Changing a nanobody against the toxin RelE

The target is the addiction module toxin RelE from Bacteria candidate phyla, possibly a single domain of it: MYELRFHPQVDKELGDLPKLARQATKKIHFPKIASSPFEASKPLSGPRRKFRKYVFSHKGVSYRIVYEIDRDVEVVYVLMVGKREGFYERLKRRVKGG

The starting nanobody, numbered sequentially like the target: QVKLEESGGGLVQAGGSLRLSCAASGSISDIYIMGWFRQAPGKEREFVADIFVGGGKTYYADSVKGRFTIYRDNYKNTVYLQMNSLKPEDTAVYYCNARGLFETERYWGQGTQVTVSS

All structures and binding effects here are computed, and none is measured.

1. What does I33L do in the nanobody's CDR1, where isoleucine packs against target Y77? Prediction: The mutant outperforms the start in silico and becomes the best design so far. Leucine keeps the Y77 contact, while nanobody L101 gains target L91 and nanobody F102 loses target V95. Moving the side chain's branch point may let the loops settle more comfortably.

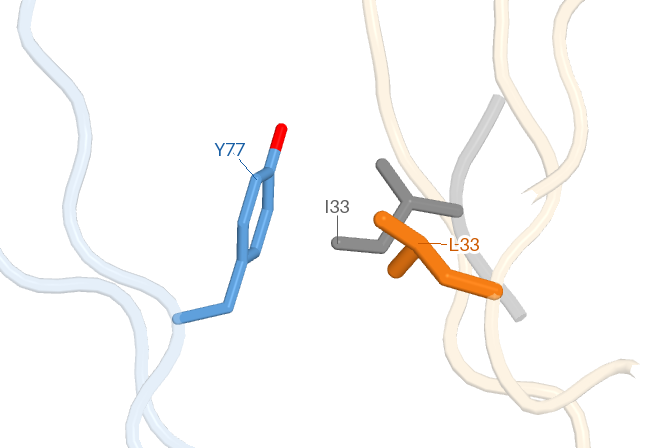
I33L beside target Y77, with the old side chain gray, the new one orange and target residues blue. The close-ups each come from a single predicted structure, whose polar contacts are dashed; the text goes by what most predictions agree on, which may be fewer bonds.

2. How does L33F fare, placing a ring where leucine meets target Y77? Prediction: It is a far poorer predicted binder, with no reliable bound structure. The rigid ring is probably too bulky here.

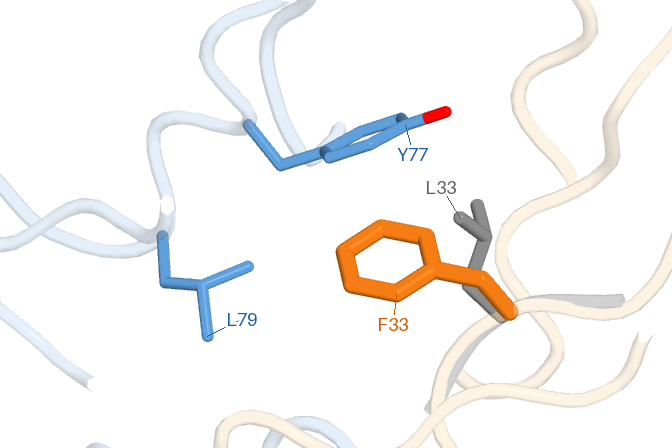
L33F overlaid on the earlier pose, with target Y77 and L79.

3. What follows from G54Q in CDR2, where glycine only grazes target H7, P8 and R94? Prediction: The change is expected to enhance affinity and is kept. Glutamine rests against target H7 and hydrogen-bonds to the backbone of target R93, so its long polar side chain seems to bridge a gap that glycine leaves open.

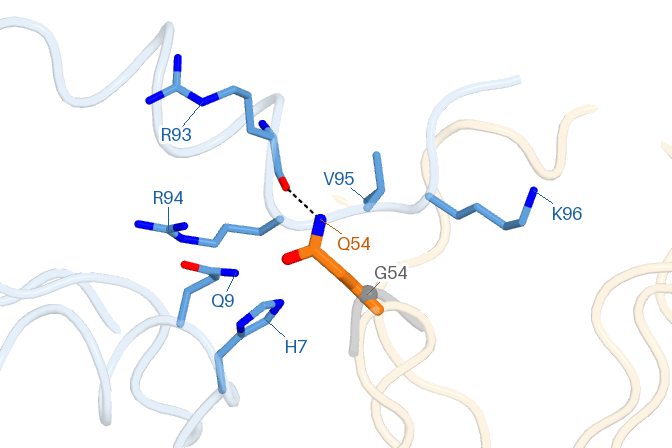
G54Q with target H7, Q9, R93 and R94.

4. What happens with D50W/R99Y/L101E? In CDR2, D50 forms a salt bridge with target R5 and a hydrogen bond with Y77. In CDR3, R99 pairs with target E68 and D70, and L101 nestles against target F51, L91 and V95. Prediction: The mutant underperforms severely in silico, and its placement is uncertain. It removes complementary charges and puts an acid against a hydrophobic patch; any of these could be responsible.

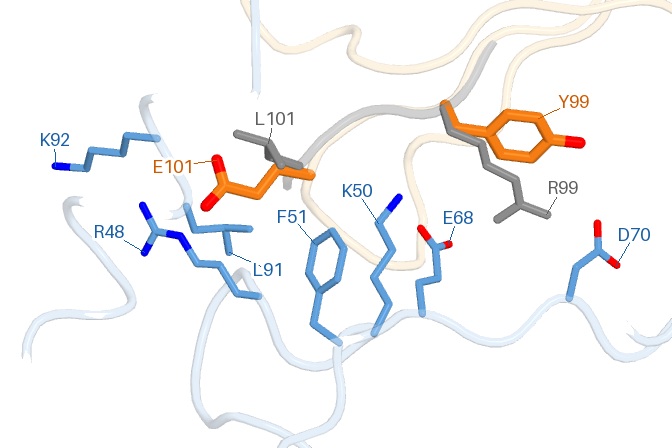
L101E and R99Y overlaid on the earlier pose, with target F51, E68, D70 and L91.

5. What is the effect of Y32F in CDR1, where tyrosine lies against target F51 and L79 and hydrogen-bonds to E68? Prediction: A much weaker binder is expected, with no dependable model of the complex. Only the hydroxyl is removed, which suggests that its bond to target E68 matters greatly.

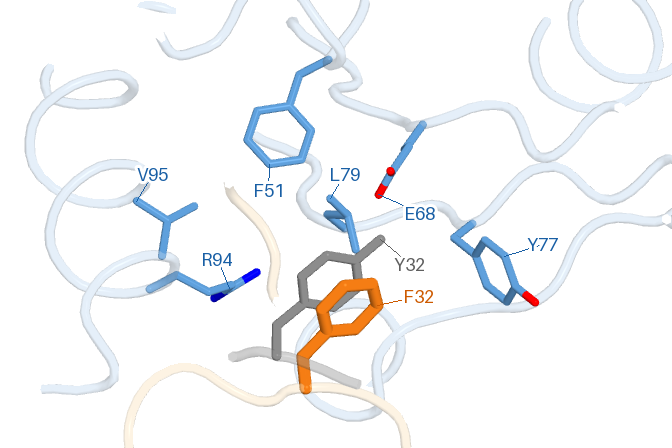
Y32F with target F51, E68 and L79.

6. How does S29Y/F102E/E103S compare? S29 in CDR1 brushes target V95 and K96; in CDR3, F102 packs against target P47 and R48, and E103 skims K50. Prediction: It performs about equally in silico and is not kept. The new Y29 and E102 make only glancing contact. S103 gains a backbone hydrogen bond to target K50 while nanobody Q54 loses its bond to target R93, so gains and losses may cancel.

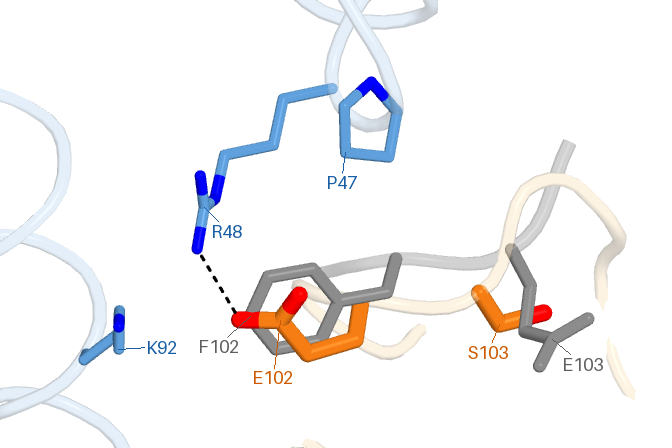
F102E and E103S with target P47, R48 and K92.

7. What does Y59D do in CDR2, where tyrosine leans on target R5 and hydrogen-bonds to the backbone of F6? Prediction: The change is expected to reduce affinity sharply, and no convincing complex emerges. Although its charge complements arginine, aspartate probably lacks the reach and flat surface to replace tyrosine.

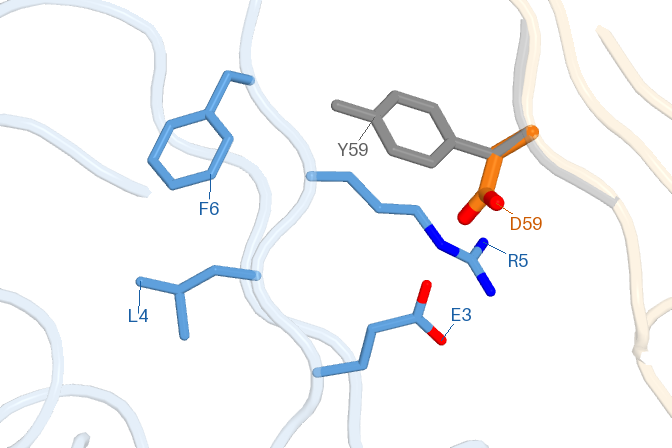
Y59D overlaid on the earlier pose, with target E3, R5 and F6.

8. What comes of S29W/F52L/E103W? S29 and E103 sit lightly against the target, near V95 and K50 respectively, while F52 in CDR2 covers target F6, H7 and P8. Prediction: This is a much poorer predicted binder, without a trustworthy pose. Losing the ring at 52 or crowding by either tryptophan could explain it.

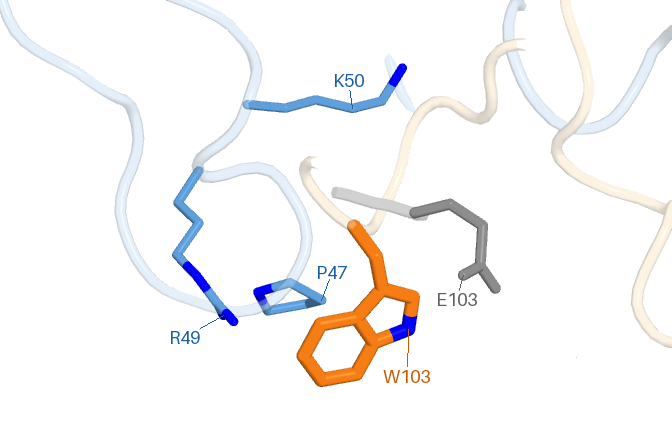
E103W with target P47, R49 and K50.

9. What about F52E, at the same phenylalanine over target F6, H7 and P8? Prediction: The mutant falls far behind in silico, with no clear binding position. Glutamate likely gives up the ring's packing and brings charge to a largely nonpolar contact.

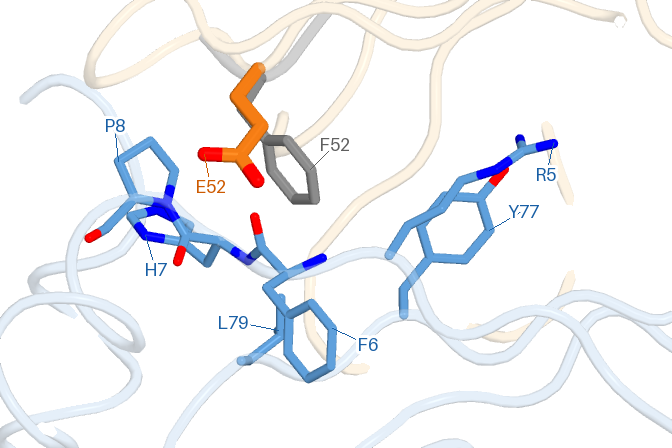
F52E overlaid on the earlier pose, with target F6, H7 and P8.

10. How does Y32G behave, at the tyrosine touching target F51, L79 and E68? Prediction: It is expected to be a far weaker binder, and the bound structure is unreliable. Glycine offers neither ring nor hydroxyl, consistent with Y32F in suggesting that the whole tyrosine is needed.

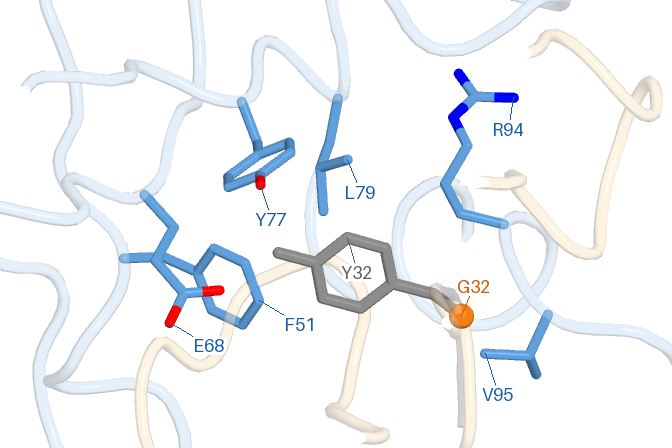
Y32G overlaid on the earlier pose, with target F51, E68 and L79.

11. What does L33Y do to the leucine's contact with target Y77? Prediction: It underperforms heavily in silico and finds no credible pose. As with phenylalanine, the space seems too tight for a ring.

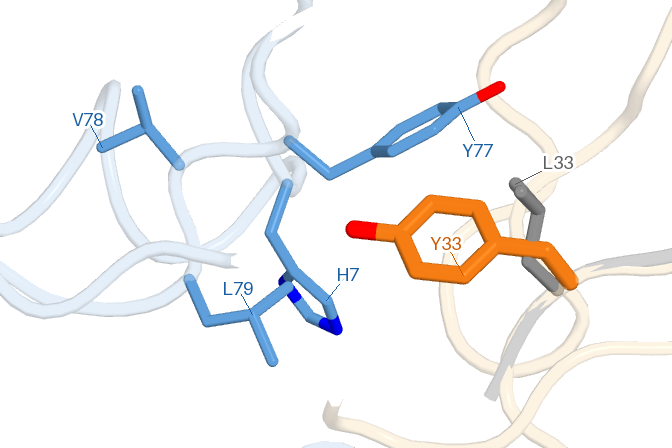
L33Y overlaid on the earlier pose, with target Y77 and L79.

12. How does Y59G fare, at the tyrosine contacting target R5 and the F6 backbone? Prediction: The change is expected to reduce affinity, though less than Y59D. Glycine hardly reaches target R5, and nanobody D50 loses its hydrogen bond to target Y77, while nanobody R106 gains a salt bridge to target D72. Both replacements sacrifice tyrosine's contacts; aspartate may add a penalty for misplaced charge.

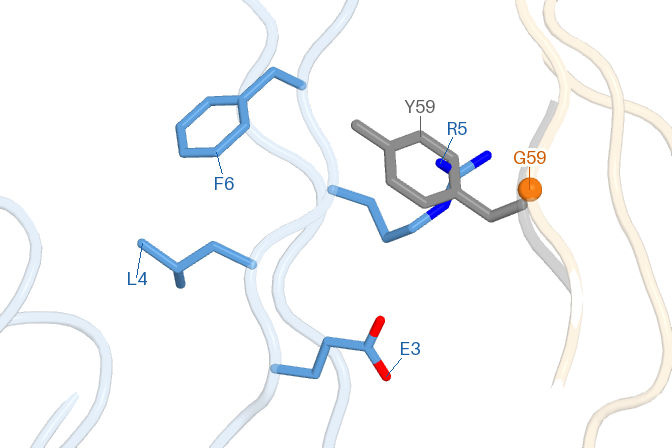
Y59G with target R5 and F6.

13. What results from G55L/F102Y/E105G? G55 in CDR2 grazes target P8; in CDR3, F102 rests on target P47 and R48, and E105 has no consistent partner. Prediction: The mutant is expected to be a stronger binder and becomes the best design so far. L55 packs against target P8, Y102 retains P47, and the G105 backbone hydrogen-bonds to target K50. Nanobody Q54 also gains a hydrogen bond to target Q9. Fuller packing and a more flexible CDR3 may both help, but no single change can be credited.

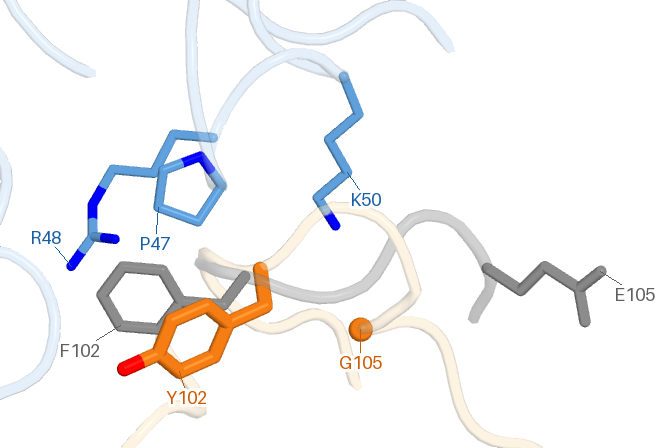
F102Y and E105G with target P47, R48 and K50.

14. What is the effect of Y102E, where tyrosine lies against target P47? Prediction: It is a poorer predicted binder. E102 trades that packing for a backbone hydrogen bond to target K50, and despite new contacts elsewhere, nanobody Q54 loses its bonds to target Q9 and R93. A ring probably suits the proline better; the other changes in mutant 6 may have masked this cost of glutamate.

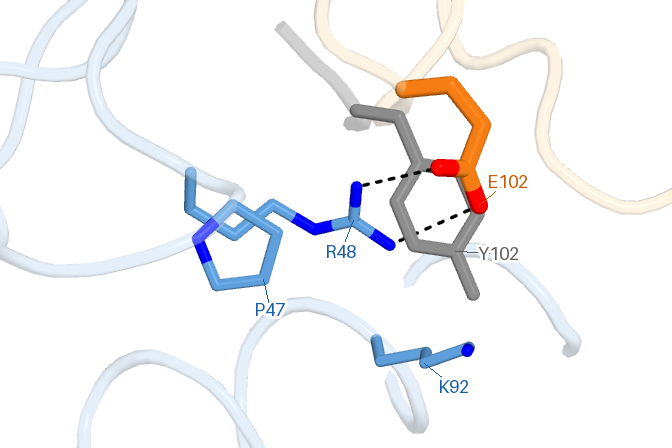
Y102E with target P47, R48 and K92.

15. How does D50W/L55W/G105Y compare? D50 engages target R5 and Y77, L55 sits on target P8, and the G105 backbone bonds to target K50. Prediction: A large reduction in affinity is expected, with no well-defined complex. D50W also appears in mutant 4, making the lost salt bridge a suspect, but the other bulky replacements could clash too.

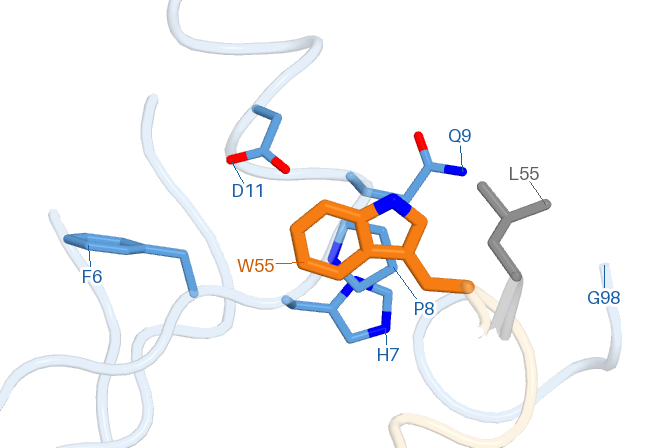
L55W overlaid on the earlier pose, with target H7, P8 and Q9.

16. What happens with S29N/G100I/G105R? S29 brushes target V95, and both CDR3 glycines hydrogen-bond to target K50 through their backbones. Prediction: The mutant underperforms by a wide margin in silico. N29 stays peripheral and I100 keeps its bond, but R105 has no lasting contact. Nanobody E103 picks up target K50, while Q54 and L101 lose contacts with the target. Replacing the glycines may strain the loop, or arginine may be repelled by the basic target surface nearby.

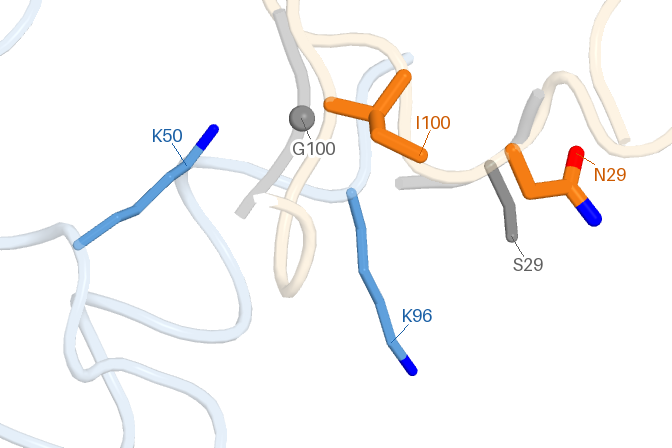
G100I and S29N with target K50 and K96.

17. What does K57W do in CDR2, where lysine packs along target F6 and P8, hydrogen-bonds to the F6 backbone and forms a salt bridge with D11? Prediction: It is expected to be a much weaker binder, with no reliable placement. Tryptophan cannot supply the charge and is probably too broad for this spot.

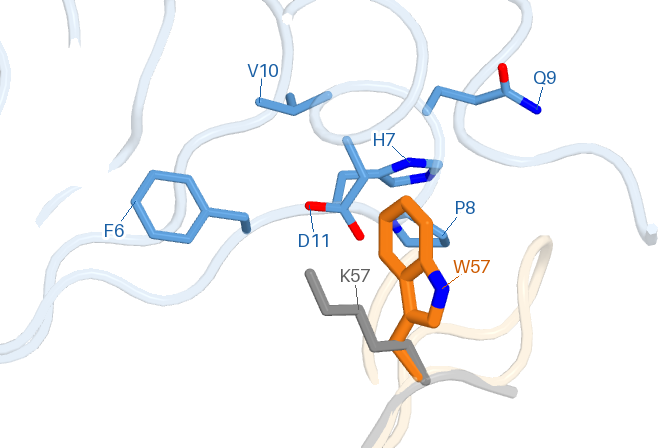
K57W overlaid on the earlier pose, with target F6, P8 and D11.

The best design overall is mutant 13, which carries I33L/G54Q/G55L/F102Y/E105G. It is a far better predicted binder than the start, with a confidently modelled interface: QVKLEESGGGLVQAGGSLRLSCAASGSISDIYLMGWFRQAPGKEREFVADIFVQLGKTYYADSVKGRFTIYRDNYKNTVYLQMNSLKPEDTAVYYCNARGLYETGRYWGQGTQVTVSS

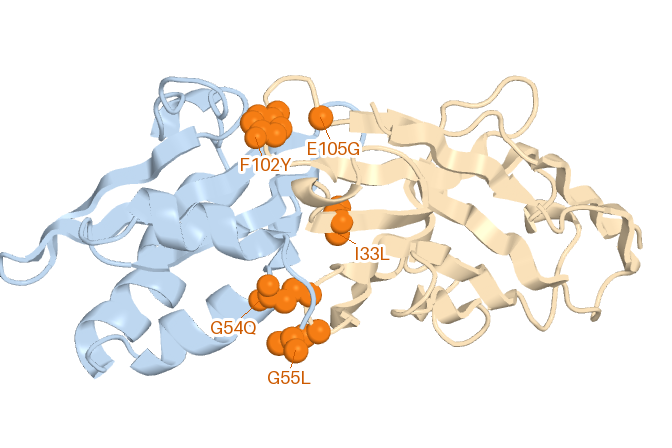
The final complex, with the target pale blue, the nanobody pale orange and the changed side chains as orange spheres.

Against this target, the predictions favor a CDR2 that closely follows the stretch from target R5 to D11: aromatic F52 over F6, H7 and P8, tyrosine at 59 for R5 and the F6 backbone, positive K57 for D11, and polar Q54 reaching Q9 and R93. In CDR1, they favor tyrosine at 32, with its hydroxyl for target E68, and leucine at 33 against target Y77.

With less certainty, because these positions change only in combination, they favor acidic D50 for target R5, basic R99 for target E68 and D70, leucines at 55 and 101 for target P8 and the F51/L91/V95 patch, and glycines at 100 and 105 beside target K50. A ring at 102 appears to suit target P47. The predictions argue against rings at 33, acids at 52, 59 or 102, any trimming of Y32 or Y59, and bulky aromatics in place of residues that form salt bridges.